# Side-chain substitutions in a minibinder against histone acetyltransferase HPA2

The binder covers a stretch of β-sheet on Myxococcaceae histone acetyltransferase HPA2, along with neighbouring loops and helices. This surface mixes exposed strand backbone, aromatic and aliphatic side chains, and scattered charges. All structures and effects on binding described here come from computation, not experiment.

Target sequence: MANTTLEKGNTDYAIIVADRGSELVGYICYGPTPMTEDTFDLYWIASAPEVRGQGVGAALVSAMEGDLRRRNGRLIRVETSATEAYGPTRGFYASMKYGEEARIRDFYKVGDDLIILTKRL

Starting binder, an 85-residue miniprotein: PPIRLRIGRNDPELLIRAMLQLLEAFYRAGEPISEFFSFRPPPPLPPPPRVPSKLTEEEFRAVREEMVAAYREYLDEDEVEAVLR

A model of the two together, with the target as the first chain:
């Protein structure tokens, strides 16, 4: 949509759910980054353990990226942690071609850095 | 059954239901609840309550109640019932 009325709702978010009929087994939540032109944040993503290994996370990210490409999105930003606990999460984003853009040392606490990952559309 | 994707825009009931159903899925699987948030809530929603990495049944019920309470102003009574079902 070319109408700026939808951009006013862009302090708002979109959610894509993975729906197995009677239950939801995954979701991704994302929205525009304030004070930017066509930059978006990936806020939240999860998939149920029972569908692990079925590609649900990748499908959710790909659907978000497709939606954002249709909306002329330019840059997707993800914030995560550098600690070992988030290693699998970082690996997932790397498999989706997200790369480290910036790092802030000790951002969350001493020894726990913020990593900003990005993907350009 | 096949898994389908569907999108909601500005839909706090759908988002909160998804969060609660995934929390329950991790709890019932006996899996540690990994941080599955990237670190900012979507505006205008407040941040969700903290969720321990593993939950007892009592803690699970308390977290559900805290999530409904945290987002109550974005839901009407029918939506609260739907979210908790």

The binder pairs a strand with target Ile15 to Asp19, lays its first helix across target Tyr27, and runs a long loop past target Trp44. Each trial alters the working design, the best binder so far. Substituted residues are always the binder's, and the partners they touch are the target's.

## Trial 1: p.Phe39Glu, p.Arg40Leu, p.Pro44Gly

In the long loop, Phe39 packs on target Glu79, Tyr86 and Tyr108. Arg40 forms salt bridges with Asp41 and Glu79 but sits near Arg77, while Pro44 grazes Thr11. With these substitutions in place, predicted binding is stronger, and the variant becomes the working design. The new residues make little contact. Relief of repulsion from target Arg77 may contribute, but no substitution is tested alone.

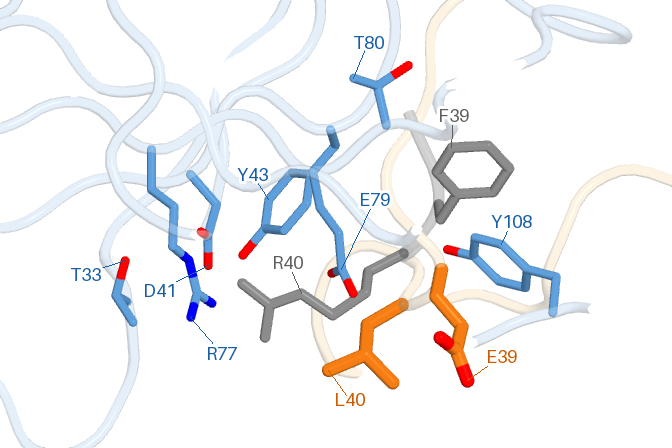
p.Phe39Glu and p.Arg40Leu near target Asp41, Arg77 and Glu79, with old side chains gray, new ones orange and target residues blue. Only one of the repeated predictions is pictured each time, with dashes for its possible hydrogen bonds; the discussion ignores those that don't recur across predictions.

## Trial 2: p.Ile3Val, p.Asp11Ile, p.Glu31Asp, p.Glu35Val

Among these loop residues, Ile3 packs on target Ala18 and Val25, Asp11 hydrogen-bonds to Tyr13, Glu31 contacts Pro49 and Arg52, and Glu35 brushes Ile45. The modelled interface is worse than the working design's. Val3 and Ile11 add packing and Val35 stays peripheral, but the Tyr13 bond and Pro49 contact disappear, perhaps outweighing the gains.

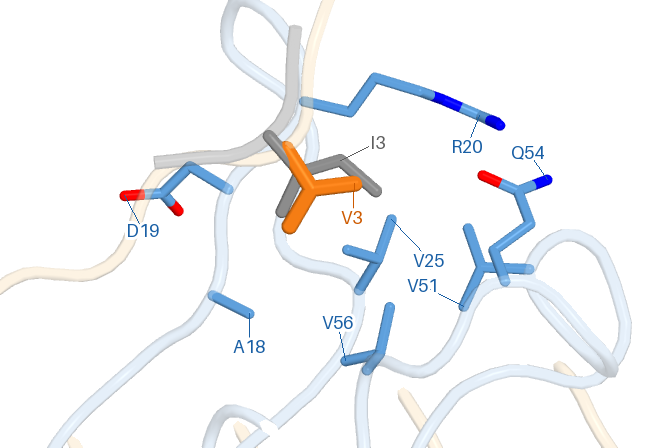
p.Ile3Val near target Ala18, Arg20, Val25 and Val56.

## Trial 3: p.Leu15Lys, p.Met19Pro, p.Leu40Ala

Helical Leu15 and Met19 both cover target Tyr27 and Trp44, while Leu40 skims Tyr43. This variant is predicted to be a weaker binder. Lys15 leaves both rings for Thr11, Pro19 keeps them, and Ala40 meets Glu79. Lost hydrophobic cover and a helix strained by proline are plausible causes.

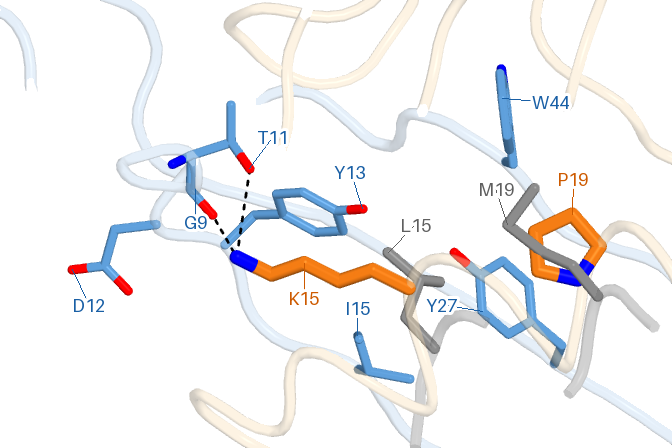
p.Leu15Lys and p.Met19Pro near target Thr11, Tyr27 and Trp44.

## Trial 4: p.Leu22Ala, p.Leu23Phe, p.Ser34Thr, p.Glu66Arg

Helical Leu22 packs on target Val25 to Tyr27 and Ala46 to Ala48. Ser34 grazes Tyr86, and Leu23 and Glu66 have no lasting partners. The set merits a look because it impairs predicted binding. Ala22 scarcely reaches the sheet while the others remain peripheral, making lost leucine packing the likeliest cause.

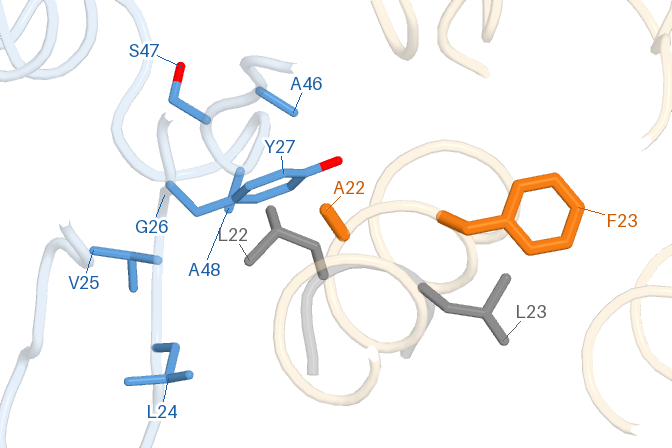
p.Leu22Ala and p.Leu23Phe near target Val25, Tyr27 and Ala46.

## Trial 5: p.Ile3Ala, p.Arg6Gln, p.Arg17Leu, p.Leu45Phe

Ile3 covers target Ala18 and Val25, and strand residue Arg6 packs on Val17 and pairs with Asp19. Arg17 brushes Leu24, and Leu45 rests on Tyr13. With these substitutions, computed binding is weaker. Ala3 loses Val25, Gln6 keeps only its backbone bond, Leu17 loses contact, and Phe45 shifts to Trp44. Thinner packing may matter, since binder Arg4 takes over the salt bridge.

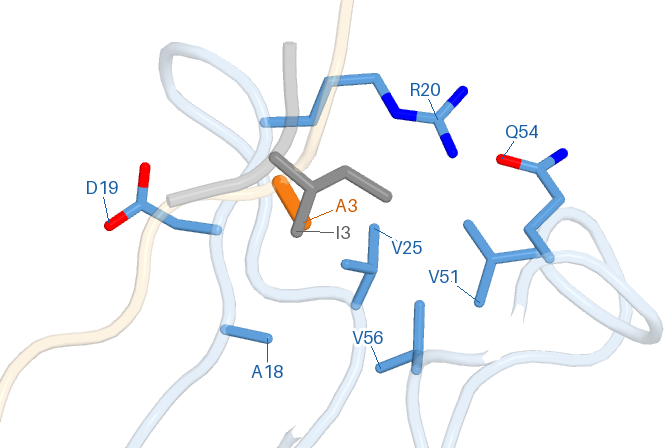
p.Ile3Ala near target Ala18 and Val25.

## Trial 6: p.Pro1Glu, p.Phe26Tyr, p.Ser34Thr, p.Pro52Ser

Helical Phe26 packs on target Pro49. Pro1 and Ser34 lightly touch Arg20 and Tyr86, respectively, and Pro52 has no steady partner. The modelled interface improves on the working design's, and all four substitutions carry forward. Tyr26 keeps Pro49 and adds a hydrogen bond to the Ser47 backbone, a plausible benefit of its hydroxyl. Glu1 also settles against Arg20, so the credit is uncertain.

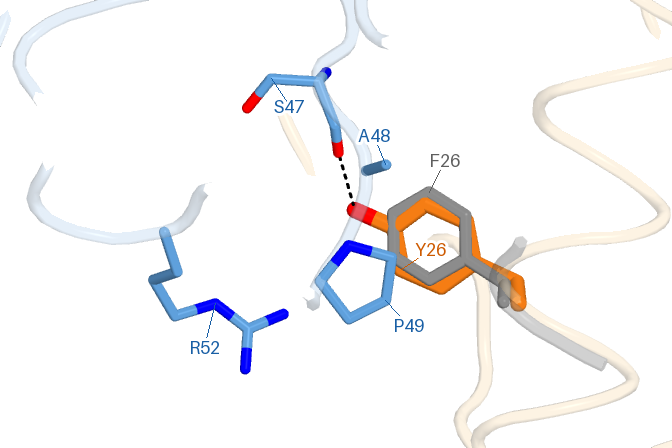
p.Phe26Tyr near target Ser47 and Pro49.

## Trial 7: p.Ala18Glu, p.Leu40Met, p.Pro42Gln

Binder Ala18 sits on target Tyr27, Leu40 now packs on Glu79, and Pro42 lies against Tyr43 and Trp44. The variant is expected to bind more weakly. Met40 spreads over more of the sheet and Gln42 keeps both rings, but Glu18 brings negative charge near target Asp19, which may cancel any gain.

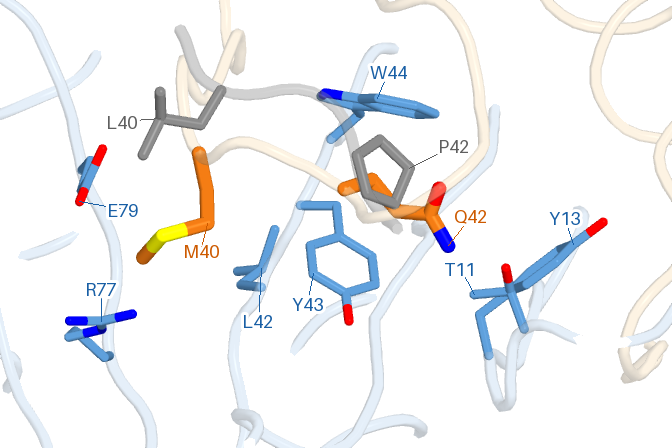
p.Leu40Met and p.Pro42Gln near target Tyr43, Trp44 and Glu79.

## Trial 8: p.Leu14Val, p.Leu15Ile, p.Arg17Lys

In the first helix, Leu14 covers target Ile15 and Val17, Leu15 reaches Cys29 and Trp44, and Arg17 rests on Leu24. These conservative changes are instructive because they reduce predicted binding. Binder Ile15 keeps its partners, but Val14 loses Val17 and Lys17 loses Leu24. Shorter reach and the poorer helix propensity of β-branched residues could both contribute.

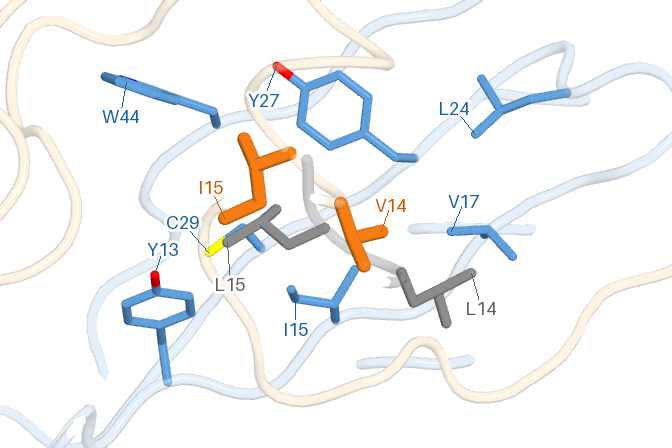
p.Leu15Ile and p.Leu14Val near target Ile15, Val17 and Trp44.

## Trial 9: p.Phe36Arg

Loop residue Phe36 shares a backbone hydrogen bond with target Ile45 and packs on it, Thr89, Phe92 and Tyr93. With arginine in place, predicted binding is weaker. Arg36 keeps all these contacts except Tyr93, suggesting that a charged side chain suits this largely nonpolar patch poorly.

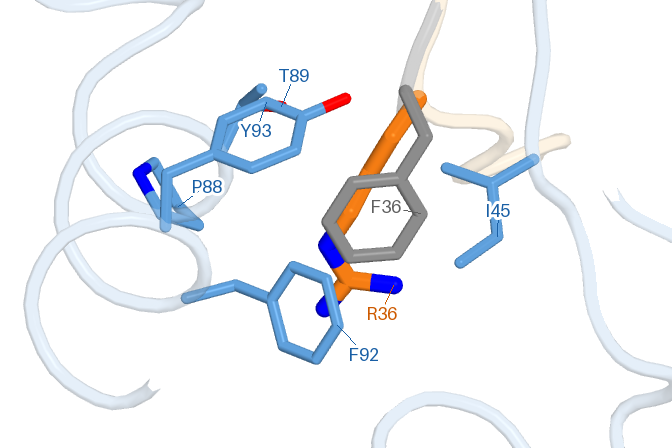
p.Phe36Arg near target Ile45, Phe92 and Tyr93.

## Trial 10: p.Arg4Trp, p.Tyr26Trp, p.Glu35Phe, p.Phe36His

Arg4 pairs its backbone with target Asp19, Tyr26 holds Ser47 and Pro49, Glu35 skims Ile45, and Phe36 occupies the nonpolar patch. The computed interface is worse than the working design's. Trp4 and Trp26 preserve their contacts, and Phe35 gains Ala46. His36 hydrogen-bonds to Tyr93 but leaves Thr89 and Phe92, so polarity may again be costly here.

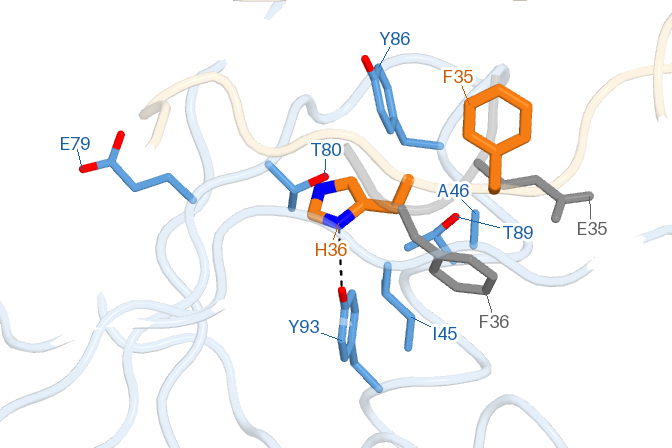
p.Phe36His and p.Glu35Phe near target Ile45, Ala46 and Tyr93.

## Trial 11: p.Arg9Asn, p.Met19Asp, p.Leu22Gln, p.Pro43Ser

Strand residue Arg9 forms a salt bridge with target Asp67, close to Arg71. Met19 and Leu22 flank Tyr27, and Pro43 grazes Tyr43. This variant is a far weaker binder in the prediction. Asn9 forfeits the bridge, binder Asp19 trades aromatic packing for a hydrogen bond to Tyr27, Gln22 covers less sheet, and Ser43 remains marginal. Making the helix's hydrophobic face polar probably accounts for much of the loss.

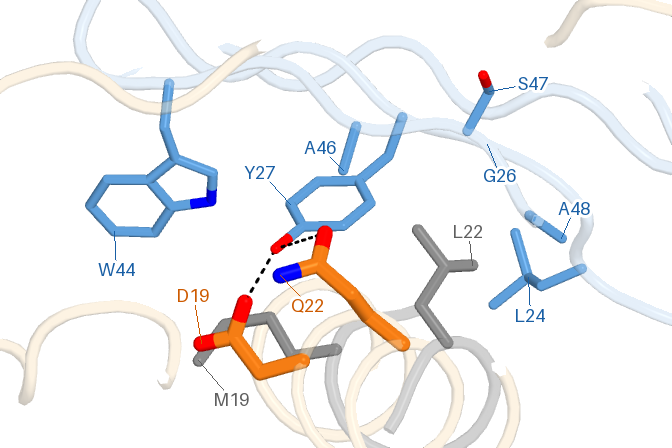
p.Leu22Gln and p.Met19Asp near target Tyr27, Trp44 and Ala46.

## Trial 12: p.Glu39Leu

Glu39, in the long loop, currently packs on target Tyr108. This substitution deserves attention because it impairs modelled binding. Leu39 keeps Tyr108 and adds a backbone hydrogen bond with Glu79, while neighbouring contacts shift both ways. The contacts offer no clear explanation.

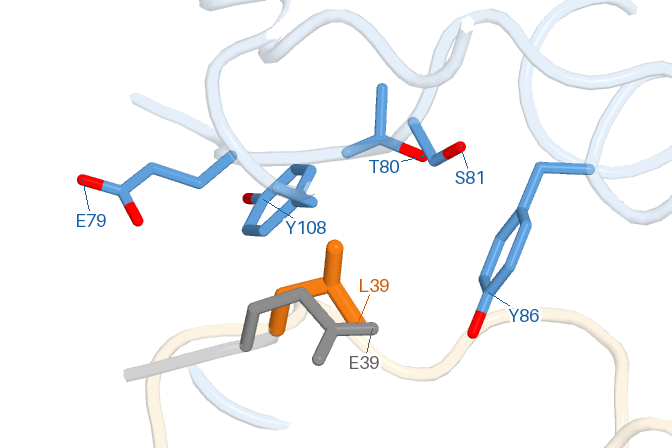
p.Glu39Leu near target Glu79 and Tyr108.

## Trial 13: p.Gln21Met, p.Phe36Pro, p.Pro42Trp

Helical Gln21 hydrogen-bonds to the target Leu24 backbone, Phe36 pairs with Ile45, and Pro42 touches Tyr43 and Trp44. With these substitutions, expected binding is weaker. Met21 loses its hydrogen bond, and Pro36, lacking both an amide hydrogen and an aromatic ring, loses steady contact. Trp42 adds Cys29, apparently too little to compensate.

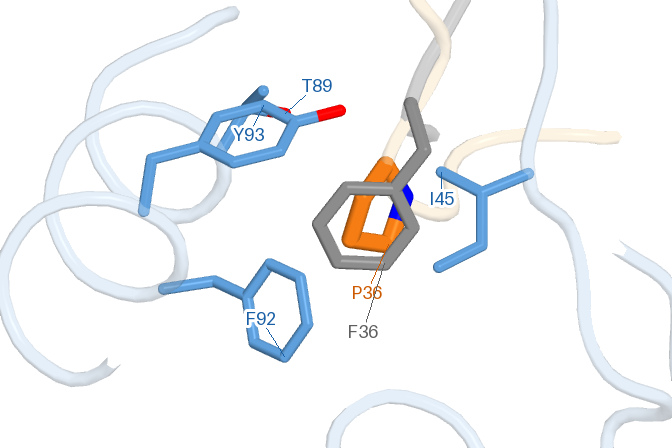
p.Phe36Pro near target Ile45, Thr89 and Phe92.

## Trial 14: p.Leu15Arg

Leu15 packs on target Tyr13, Ile15, Cys29 and Trp44. The predicted interface is poorer than the working design's. Arg15 retains only Tyr13 and Ile15, much as lysine did. This single substitution supports the inference that the site needs an uncharged, hydrophobic side chain.

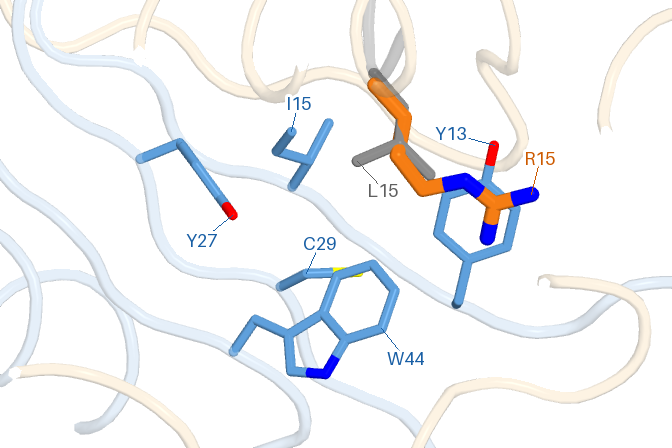
p.Leu15Arg near target Tyr13, Ile15, Cys29 and Trp44.

## Trial 15: p.Ile7Leu, p.Asn10Gly, p.Gln21Ala, p.Leu22Ala

Strand residue Ile7 touches target Ile16 and Asp67. Asn10 and Gln21 hydrogen-bond to the Tyr13 and Leu24 backbones, respectively, and Leu22 covers the sheet. The variant is computed to be a weaker binder. Leu7 keeps Ile16, but the three small replacements make only glancing contact, probably sacrificing both polar anchoring and packing.

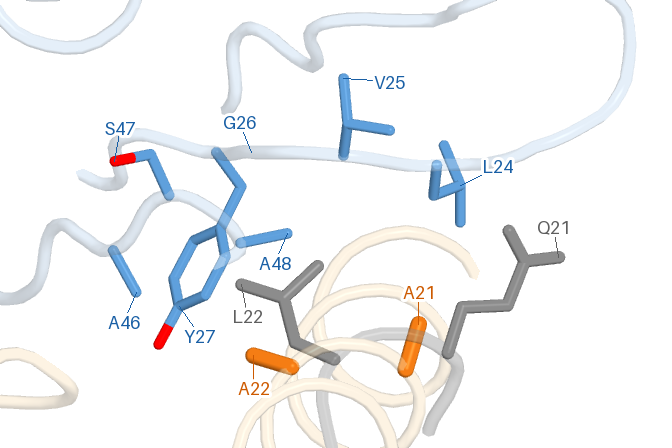
p.Leu22Ala and p.Gln21Ala near target Leu24, Tyr27 and Ala46.

## Trial 16: p.Lys54Pro

Lys54 lies in a loop with no lasting target contact. The substitution is worth a look because it improves predicted binding, and it joins the working design. Pro54 has no partner either. Elsewhere, Glu39 gains target Glu79 and Pro43 gains Trp44, while Phe36 loses Thr89 and Tyr93. Proline may stiffen the loop, but the contacts do not establish a cause.

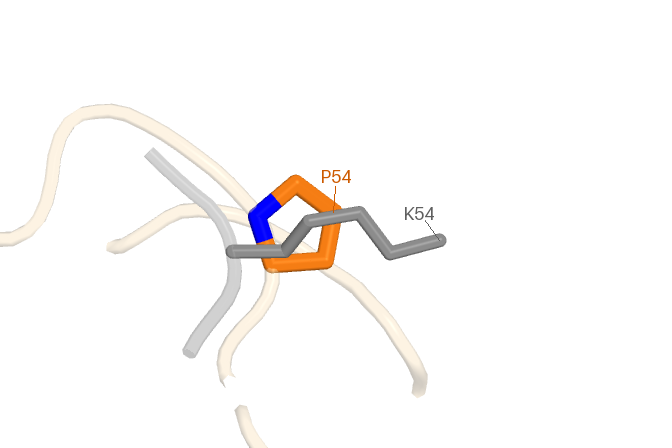
p.Lys54Pro, with no target residue close enough to draw.

## Trial 17: p.Tyr26Glu, p.Glu31Pro, p.Phe37Trp, p.Pro46Ile

Tyr26 and Glu31 both pack on target Pro49, bonding to Ser47 and Arg52, respectively. Phe37 brushes Ile45, and Pro46 brushes Trp44. With these substitutions, modelled binding is weaker. Trp37 gains Trp44 and Ile46 stays marginal, but Glu26 and Pro31 disengage. Releasing the target's Pro49 loop is the likely cost.

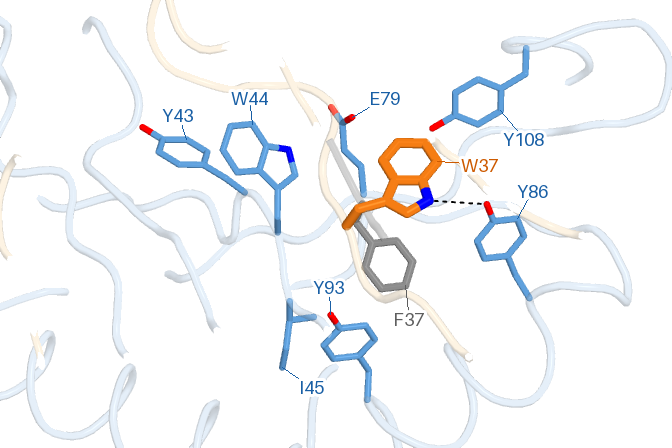
p.Phe37Trp near target Trp44, Ile45 and Tyr93.

## Trial 18: p.Arg6Tyr, p.Phe37Gln, p.Pro47Arg

Arg6 packs on target Val17 and pairs with Asp19, Phe37 is peripheral, and Pro47 rests on Trp44. The computed interface falls short of the working design's. Tyr6 packs on both partners without a salt bridge, while Gln37 and Arg47 only graze Trp44. Losing the charge pair and the proline packing could each matter.

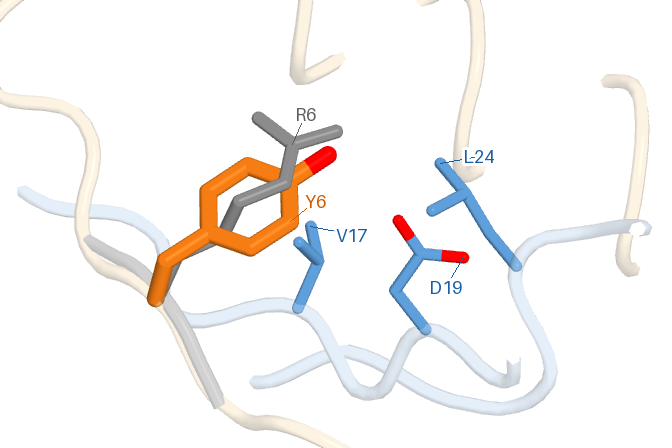
p.Arg6Tyr near target Val17 and Asp19.

## Trial 19: p.Arg6Asn, p.Ile7Leu, p.Glu35Asp, p.Glu39Gln

Arg6 and Ile7 hold target Ile16, Val17 and Asp19, Glu35 skims Ile45, and Glu39 touches Glu79. This variant is predicted to be a much weaker binder. Asn6 swaps the salt bridge for a hydrogen bond and loses Val17 packing, Leu7 keeps Ile16, and Asp35 stays peripheral. Gln39 gains contacts, including a hydrogen bond to Tyr86. A weakened strand may be responsible, though no variant isolates it.

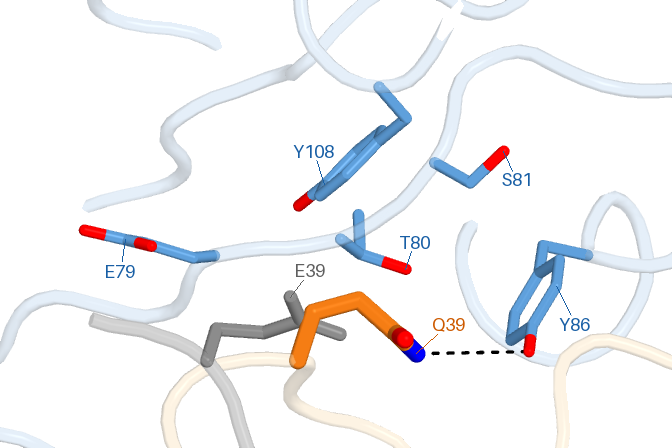
p.Glu39Gln near target Glu79, Tyr86 and Tyr108.

## What this target wants from a binder

The best design combines the substitutions of trials 1, 6 and 16. Its modelled interface is confident, and its predicted binding is far better than the starting binder's.

Final sequence: EPIRLRIGRNDPELLIRAMLQLLEAYYRAGEPITEFFSELPPPGLPPPPRVSSPLTEEEFRAVREEMVAAYREYLDEDEVEAVLR

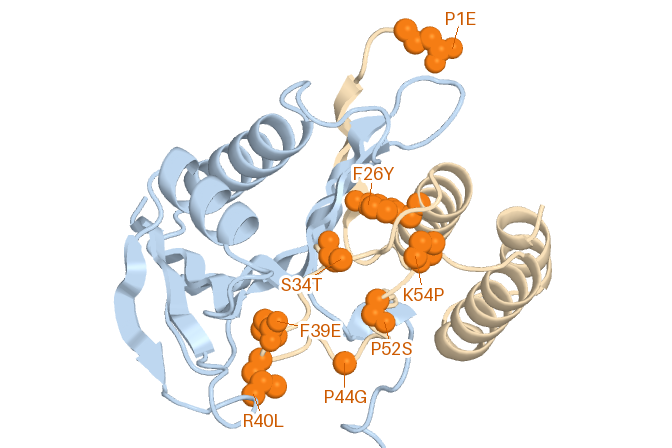
The final complex, with the target pale blue, the binder pale orange and side chains that differ from the start as orange spheres.

The predictions favor a binder strand paired with target Ile15 to Asp19, with Arg6 and Arg9 meeting target Asp19 and Asp67. They favor hydrophobic Leu14, Leu15, Met19 and Leu22 over the sheet around target Tyr27 and Trp44, and Phe36 against target Ile45. At the edges, they favor hydrogen bonding from binder Asn10, Gln21 and Tyr26 to the target backbone, and Glu31 beside target Arg52. Single substitutions support Leu15, Phe36, Glu39 and Pro54, while the other preferences are inferred from combined changes.

The predictions disfavor positive charge at binder positions 15 and 36, a small or polar residue at 22, and an acid facing target Asp19. Extra contacts alone, as at position 39, do not ensure better predicted binding.